User: This site mixes acidic side chains with exposed greasy ones, and has a few arginines nearby. How can one small helical protein satisfy all of that? The target is a bacterial lactate utilization protein, and these are the starting sequences.
Target: MNLQAAQDTYHRLRIGRAIENFSRRRFEALFFETAAEAIEYFFSNLTPSDVVGYGGSDTVQQLGIRDRLSLGDVRFLDRSKFGHGYEEQLDIRRQTLSADVFIASSNAVSIAGALVNIDGDGNRVAGLSLGPRRVVLFLGRNKLTEDLDSAIYRARNVAAASLAIQLGKDTPCAKTGRCHDCASPDRICSNLSIIEHCNPPGRITLLFINEDLGL
Starting binder: SDREELERLLDRLAAAFEKPSPEVIDAMLEAFKGFKALALALKALRRAPASPKVLARQAMRSIRRQYRKRSPKERRRLIRAAARAIREYRKRRS

This is the structural model for those sequences.
């Protein structure tokens, strides 16, 4: 077995354990070898009457899903298509909480069965928690950690620090590559969310992808 | 009601997953080939390194999702497909 096949097998086994645990916690959880397969599944489940909301995600952006939604028949609530004023942005975020389908990723996923997310504006955390009828998460294999503590660590020290660097923020984490639990004026971390149980059952669909995606 | 009939058929399909056999997913793929989203989910489940109980749960959930989204006419189509899946599974086992 070559190196690539061994790495793919290793991650497939980890995703399998995650699927076992998330299924017991009432999530819908599916496995895809490739991003293309997951994308085709997602679009095959949309109908013209669906309103699709977007929670912000480098994974979703990387996959080209936003562009494809914009060209399609569904109503897509994409904040980037609107004016930058506070009130207009707030209005779109409020509408997004009434979407039929809300798409995002997760900053970290514990194999034990928890989703861990940090956001700045509350829009992703809010949509994951309440409002949209269905949530669909695109999850690269790099998001998996063994337990909740590791997932929180990843969210703070890998995902958030990488995002602060990407955005050019003047924060301690952007200088050192780790979280300092800062009070910087440039801090991008406002909310920490931990979801450990899917209510109602099946509201959140996890699309596990055997590729590295996003941050 | 149609929902009650579907649930009885789903209970029977879920029971078929308890035997360590890929034939139930293959039977379902044949029976549900007219339902693209469900066929994609079933193909994904065939590759998933998960227990029979988890595979059954996710498969039944996928069918219920399709049922909720569809018109009464399409719901009856889905129910007929579920019944075909049971017959196809039994045919493949014998």
């Amino acid at each position: 077995m070559n190196l690539q096949a061994a790495q793919d097998t290793y991650h497939r086994l980890r995703i399998g354990r995650a699927i076992e645990n998330f299924s017991r916690r009432r999530f819908e959880a599916l496995f895809f070898e490739t991003a293309a397969e997951a994308i085709e599944y997602f679009f095959s489940n949309l109908t013209p009457s669906d309103v699709v909301g977007y929670g912000g995600s480098d994974t979703v952006q990387q996959l080209g899903i936003r562009d494809r939604l914009s060209l399609g028949d569904v109503r897509f609530l994409d904040r980037s298509k609107f004016g930058h004023g506070y009130e207009e942005q707030l209005d779109i975020r409020r509408q997004t909480l009434s979407a039929d389908v809300f798409i995002a990723s997760s900053n970290a996923v514990s194999i034990a069965g928890a989703l861990v997310n940090i956001d700045g504006d509350g829009n992703r955390v809010a949509g994951l928690s309440l409002g949209p009828r269905r949530v669909v998460l695109f999850l690269g294999r790099n998001k998996l950690t063994e337990d909740l503590d590791s997932a929180i660590y990843r969210a703070r020290n890998v995902a958030a620090a990488s995002l602060a660097i990407q955005l050019g923020k003047d924060t301690p984490c952007a200088k050192t590559g780790r979280c300092h639990d800062c009070a910087s004026p440039d801090r991008i971390c406002s909310n920490l969310s931990i979801i450990e149980h899917c209510n109602p059952p099946g509201r959140i669909t996890l699309l596990f992808i055997n590729e590295d995606l996003g941050l | 009601s149609d929902r009650e009939e579907l649930e009885r058929l789903l209970d029977r399909l879920a029971a078929a997953f308890e035997k360590p056999s890929p034939e139930v997913i293959d039977a379902m793929l044949e029976a549900f080939k007219g339902f693209k989203a469900l066929a994609l989910a079933l193909k994904a489940l065939r590759r998933a390194p998960a227990s029979p109980k988890v595979l059954a749960r996710q498969a039944m959930r996928s069918i219920r999702r399709q049922y909720r989204k569809r018109s009464p006419k399409e719901r009856r189509r889905l129910i007929r497909a579920a019944a075909r899946a049971i017959r196809e599974y039994r045919k493949r086992r014998s």

Expert: It has to place each kind of side chain opposite its match. The target offers acids (E20, E28, E33, E37, E40), greasy patches (I19, L30, F31, F32) and basic R134. In the starting model, binder helix 3 sets K36 against the target's E40 and L40 against its E40 and Y41. Helix 4 sets R65 against E28, with Q58 and S62 hydrogen bonding nearby. The structures and binding effects here are all a prediction model's reasonable guesses, not measurements.

User: Trial 1 makes A44->V + R47->N on helix 3 and V54->S at the start of helix 4. Is this variant an improvement over the parent?

Expert: No, it's predicted to be a large step backward, so the parent stays. In the parent, the binder's A44 touches the target's F32, R47 lies against E33, and V54 covers E20 and S23. With the changes, the model finds no binding arrangement it trusts, so there are no new contacts to read. Serine is smaller and more polar than valine, which may cost greasy contact, but the three changes can't be separated.

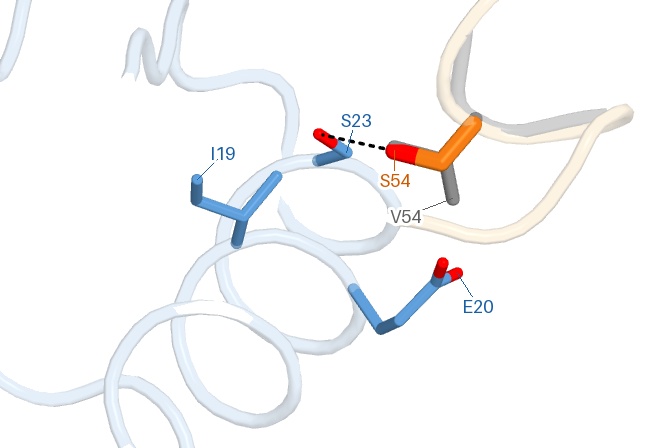
V54->S on the binder, with the old side chain in gray, the new one in orange and the target's I19, E20 and S23 in blue. These views use one predicted model apiece and draw its polar contacts as dashes; the text counts only contacts that most of the models share.

User: Trial 2 is R84->A, on helix 5. What is the binding consequence?

Expert: Unaltered binding, by prediction; the parent stays. R84 has no lasting contact with the target, and neither does A84. The contact between the binder's R47 and the target's E33 drops out of the model, yet the ranking hardly moves. Helix 5 seems to sit away from the interface here, so losing a charge matters little.

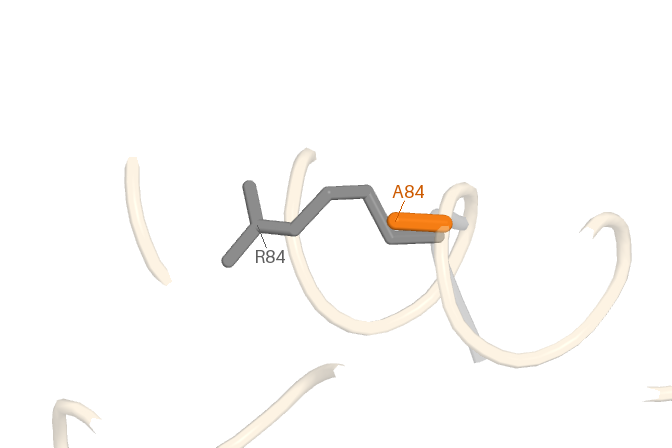
R84->A on the binder, with no target residue close enough to be drawn.

User: Trial 3 is R65->D, on helix 4. Does it raise, lower or preserve binding?

Expert: It lowers it, according to the model, and the parent stays. R65 forms a salt bridge with the target's E28 while also lying against R134, a like charge. D65 reverses the pairing: it forms a salt bridge with R134 but gives up the one with E28. The binder's K69 also gains a hydrogen bond to N45, which doesn't rescue the design. The likely reason is that an acid can't pair with E28.

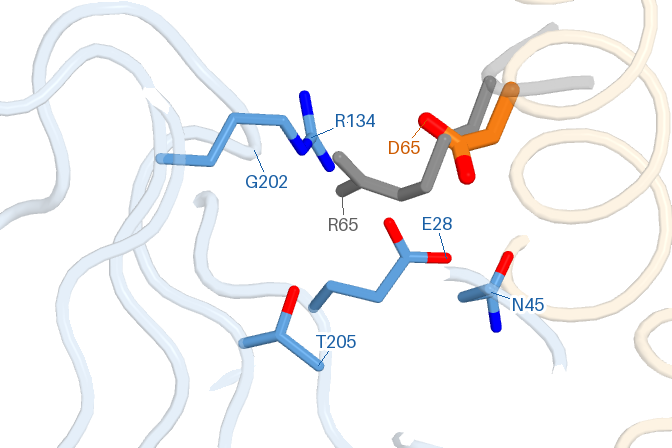
R65->D on the binder, near the target's E28, N45, R134, G202 and T205.

User: Trial 4 combines A37->E + L45->V on helix 3 with R61->L on helix 4. What is the expected outcome relative to the parent?

Expert: Likely strongly impaired, so the parent stays. The changed residues keep their neighbors: E37 still touches the target's S44 and N45, V45 still only grazes L30, and L61 still lies on E28. The losses are elsewhere, where K36 leaves S44, L40 leaves Y41 and R47 leaves E33. Two of the changes make the binder less positive against an acidic surface, which may contribute, but the trial can't say which change does the harm.

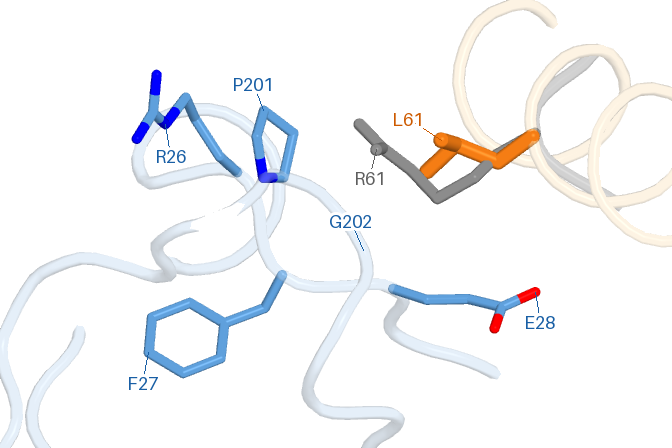
R61->L on the binder, near the target's R26, F27, E28, P201 and G202.

User: Trial 5 is R47->Q + A48->S, at the end of helix 3 and the loop after it. Is it an improvement over the parent?

Expert: Yes, a predicted improvement, and both changes carry forward. Q47 keeps R47's contact with the target's E33 and adds one with F31. S48 grazes I19 as well as F31, where A48 only grazed F31. There are costs: R57 and Q58 lose hydrogen bonds to S23, and A37 loses N45. An uncharged glutamine may sit more easily beside F31 than arginine does, though the pair shares the credit.

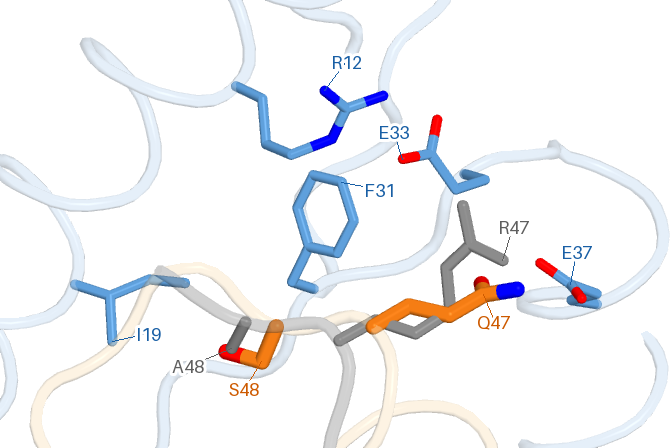
R47->Q + A48->S on the binder, near the target's R12, I19, F31, E33 and E37.

User: Trial 6 is A44->G, on helix 3. What is the binding consequence?

Expert: Enhanced binding, by prediction, and G44 joins the parent. The position itself loses contact: A44 lies against the target's F32, while G44 only grazes F31. Its neighbors gain, with A37 reaching Y41, A41 reaching L30 and K43 forming a salt bridge with E37. P49 loses F31 and Q58 loses L30. A smaller residue may let the helix settle closer, and this change stands alone, so the gain is its own.

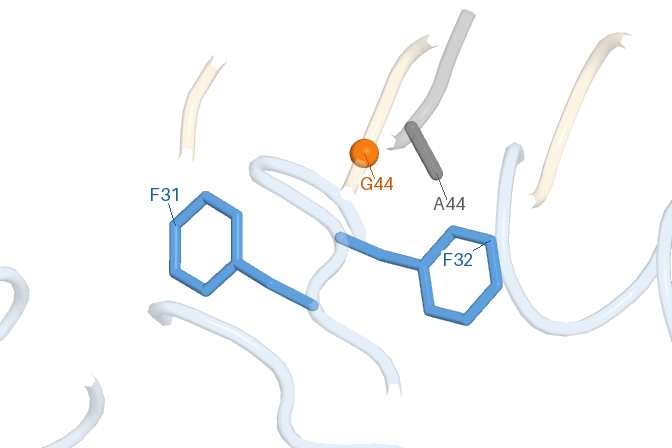
A44->G on the binder, near the target's F31 and F32.

User: Trial 7 combines L40->E on helix 3, P49->G in the loop and R65->A on helix 4. Does it raise, lower or preserve binding?

Expert: The model says it lowers it, and by a lot; the parent stays. L40 covers the target's E40 and Y41, whereas E40 on the binder ends up near the target's E37, another negative charge. P49 touches R12, L13 and G16, and G49 holds none of them. R65 loses its salt bridge with E28 and its hydrogen bond to the backbone of G202, and A65 merely grazes N45. Lost charge pairing and a new repulsion plausibly add up, but their shares are unknown.

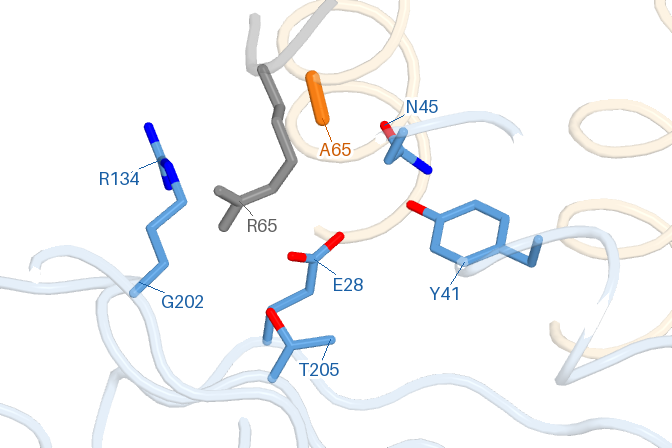
R65->A on the binder, near the target's E28, Y41, N45, R134, G202 and T205.

User: Trial 8 is A37->R on helix 3 + A50->I in the loop. What is the expected outcome relative to the parent?

Expert: Likely far weaker than the parent, which stays. A37 rests on the target's Y41 and S44, and A50 grazes G16, I19 and E20. After the changes the model gives no trustworthy placement, so the new contacts are unknown. Both changes put a much larger side chain where alanine fits, and crowding is a reasonable suspicion, though either one could be responsible.

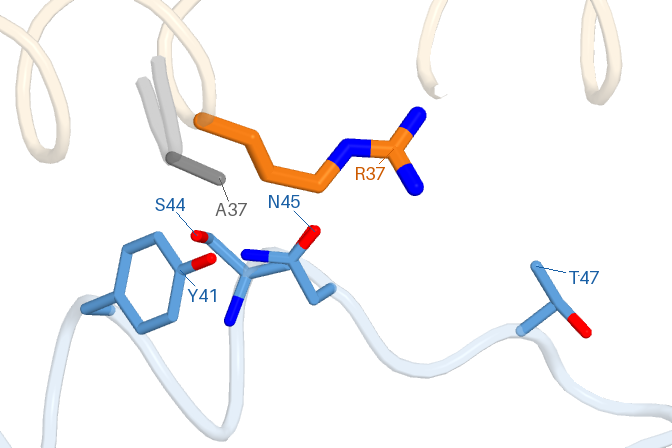
A37->R on the binder, near the target's Y41, S44, N45 and T47.

User: Trial 9 is L45->K, on helix 3. Is it an improvement over the parent?

Expert: No, it's a large step backward in the predictions, and the parent stays. L45 packs against the target's L30, one greasy side chain on another. With K45 the model no longer settles on a pose. A charged side chain is a poor partner for leucine, which probably explains the drop, and no other change is there to share the blame.

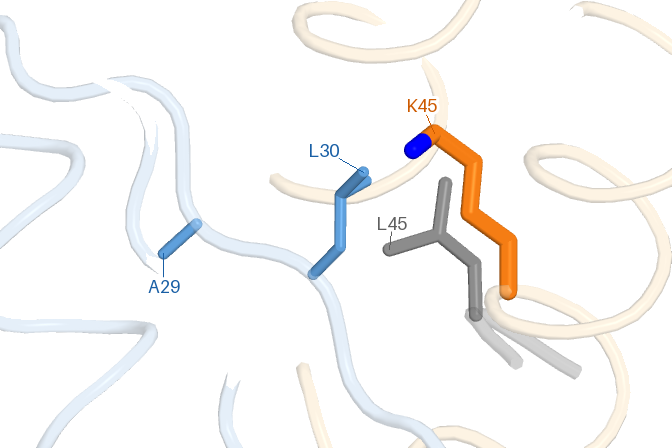
L45->K on the binder, near the target's A29 and L30.

User: Trial 10 is P49->A in the loop with V54->T + K69->R on helix 4. What is the binding consequence?

Expert: Enhanced binding is predicted, and all three changes carry forward. A49 keeps only the target's L13 from P49's contacts, losing R12 and G16. T54 stays against I19 and E20, loses S23 and gains a hydrogen bond to E20. R69 keeps K69's salt bridge with D50 and its hydrogen bond to the backbone of N45. Nearby, A50 now packs on I19. Threonine's mix of methyl and hydroxyl may suit a greasy residue beside an acid, but the three changes share the credit.

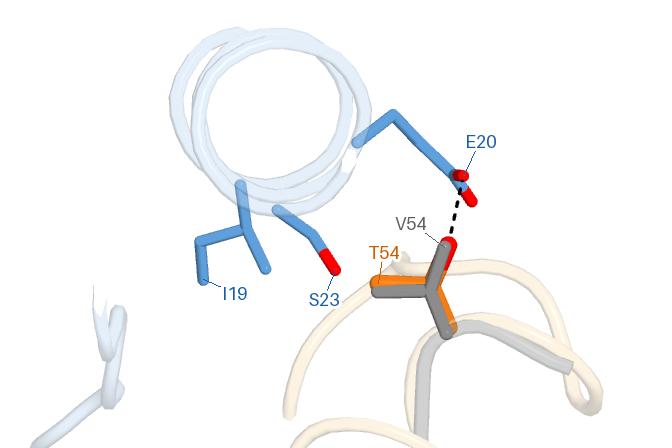
V54->T on the binder, near the target's I19, E20 and S23.

User: Trial 11 is K43->H + G44->L on helix 3 with A50->F in the loop. Does it raise, lower or preserve binding?

Expert: It is predicted to lower it greatly, so the parent stays. K43 forms a salt bridge with the target's E37, G44 grazes F31 and A50 packs on I19. The model offers no reliable pose for the variant. Two small residues become bulky ones, so crowding may again be the trouble, but the trial doesn't isolate any of the three.

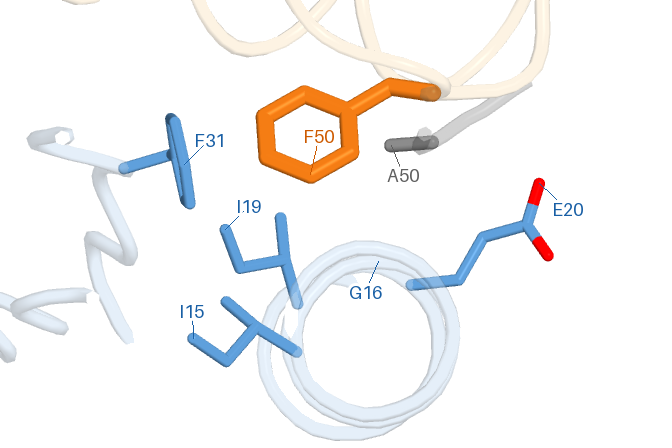
A50->F on the binder, near the target's I15, G16, I19, E20 and F31.

User: Trial 12 is R61->K + S62->W, both on helix 4. What is the expected outcome relative to the parent?

Expert: Likely badly impaired, and the parent stays. K61 leaves the target's E28 and only grazes S23, R26 and F27. W62 trades S62's hydrogen bond to E28 for hydrogen bonds to Y41 and N45, and it packs on Y41. Around them, T54 loses I19 and R65 loses its hydrogen bond to the backbone of G202. The large tryptophan may push its neighbors out of place, though the lysine could also contribute.

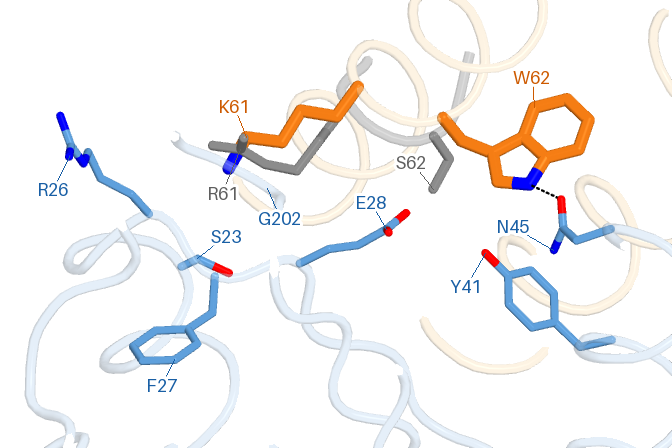
R61->K + S62->W on the binder, near the target's S23, R26, F27, E28, Y41, N45 and G202.

User: Trial 13 is A56->G on helix 4 + R93->A on helix 5. Is it an improvement over the parent?

Expert: No, the model puts it on a par, so the parent stays. Neither position holds a lasting contact with the target before or after. R57 gains a hydrogen bond to the target's S23, without a visible benefit. Both changes seem to fall outside the working interface.

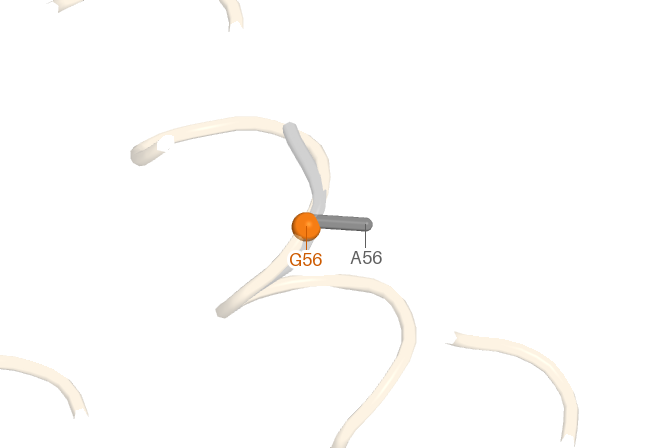
A56->G on the binder, with no target residue close enough to be drawn.

User: Trial 14 is K73->E + I86->L, both on helix 5. What is the binding consequence?

Expert: Unaltered binding, as modelled, and the parent stays. Neither residue has a steady target contact in either form, even though K73->E reverses a charge. Again R57 picks up a hydrogen bond to the target's S23 and the ranking doesn't follow. Distance from the target is the likely reason.

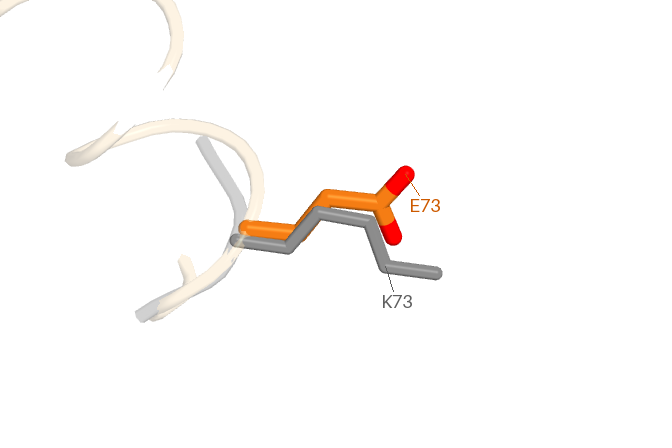
K73->E on the binder, with no target residue close enough to be drawn.

User: Trial 15 is T54->R, on helix 4. Does it raise, lower or preserve binding?

Expert: It lowers it sharply, by prediction; the parent stays. T54 packs on the target's I19 and E20 and hydrogen bonds to E20. R54 still touches E20, but it loses I19 and that hydrogen bond, and it crowds R24, a like charge. One of S51's hydrogen bonds to E20 also goes, as does R65's contact with R134. Repulsion from R24 and the larger side chain are the probable causes.

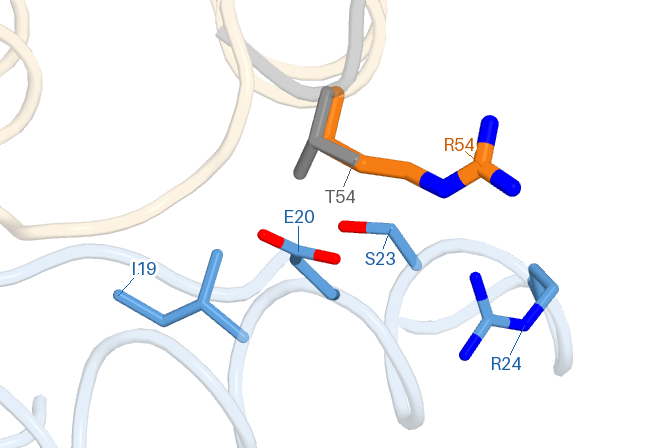
T54->R on the binder, near the target's I19, E20, S23 and R24.

User: Trial 16 is P20->G in a loop + A41->M on helix 3. What is the expected outcome relative to the parent?

Expert: Likely comparable, so the parent stays. P20 and G20 both lack a steady target contact. M41 packs on the target's L30 and Y41, just as A41 does. A37 loses N45 and R65 loses its hydrogen bond to the backbone of G202, with little effect on the ranking. Methionine is also nonpolar, which may be why it is tolerated here.

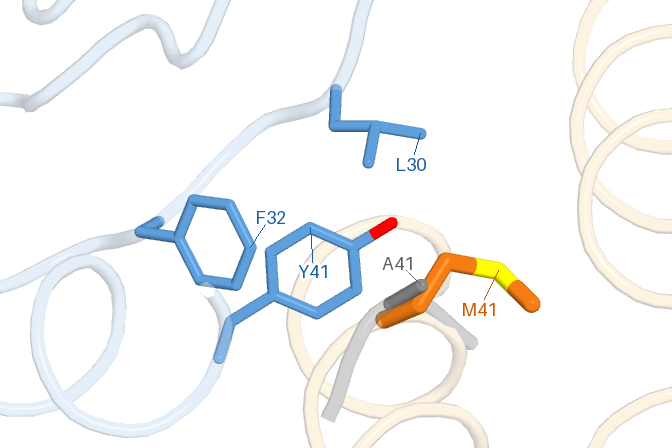
A41->M on the binder, near the target's L30, F32 and Y41.

User: Trial 17 is A41->H on helix 3 with R61->K + R69->E on helix 4. Is it an improvement over the parent?

Expert: No, a large step backward is predicted, and the parent stays. H41 keeps the target's L30 but loses Y41. K61 stays on E28 and forms a salt bridge with it. E69 loses both R69's salt bridge with D50 and its hydrogen bond to the backbone of N45. L45 also leaves L30, and T54 leaves I19. Putting an acid near D50 is a plausible cause, but three changes arrive together.

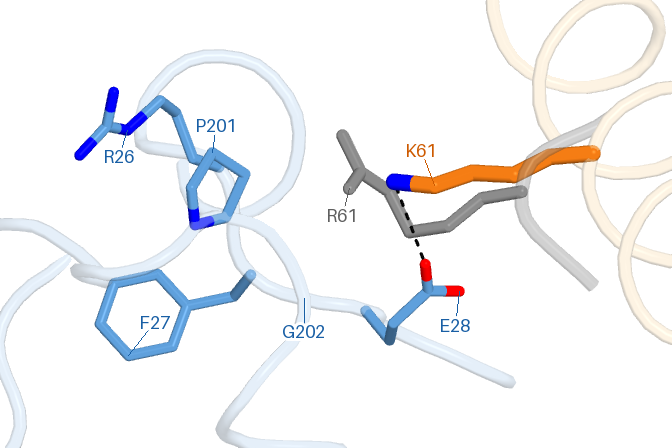
R61->K on the binder, near the target's R26, F27, E28, P201 and G202.

User: Which design stands as the overall best?

Expert: The parent set in trial 10. It carries A44->G, R47->Q, A48->S, P49->A, V54->T and K69->R, and it is predicted to bind far better than the starting design. Whether it really binds is unknown.
Best design: SDREELERLLDRLAAAFEKPSPEVIDAMLEAFKGFKALALALKGLRQSAASPKTLARQAMRSIRRQYRRRSPKERRRLIRAAARAIREYRKRRS

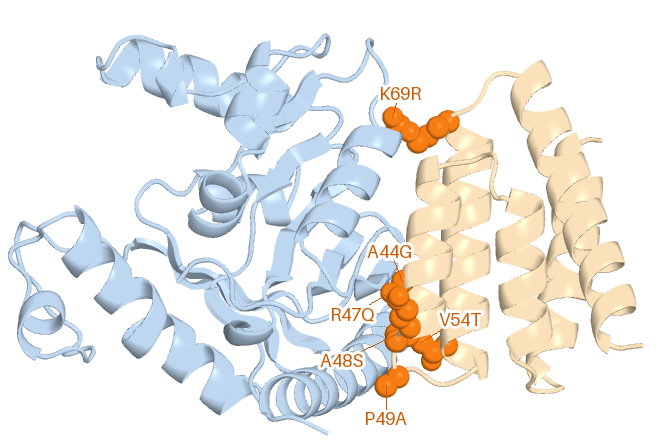
The whole final complex, with the target in pale blue, the binder in pale orange and the side chains that differ from the start as orange spheres.

User: So what does this target want from a binder?

Expert: The predictions favor a helix 3 that is greasy and slim where it meets the target's L30, F31 and Y41. Keep leucine at 45, since lysine there fails on its own. Leucine at 40 looks right too, though glutamate was only tried in a group. Glycine suits 44, and the bulkier valine and leucine appear only in losing groups. Position 41 accepts alanine or methionine. Small residues look safest at 37 and 50, with the same doubt about grouped changes. Glutamine at 47 and serine at 48 do well as a pair beside F31.

On helix 4, the predictions favor charge matched to charge. Arginine at 65 answers E28, and aspartate there does worse on its own. A positive residue at 69 answers D50. Threonine at 54 suits I19 and E20, while arginine there runs into R24. Keeping R61 and S62 near E28 is the cautious choice, as their replacements were tried only in losing groups. Avoid acids facing the target's acids, charge against L30, and bulk in tight spots. The changes tried at 20, 56, 73, 84, 86 and 93 hardly matter, so effort is better spent on the interface.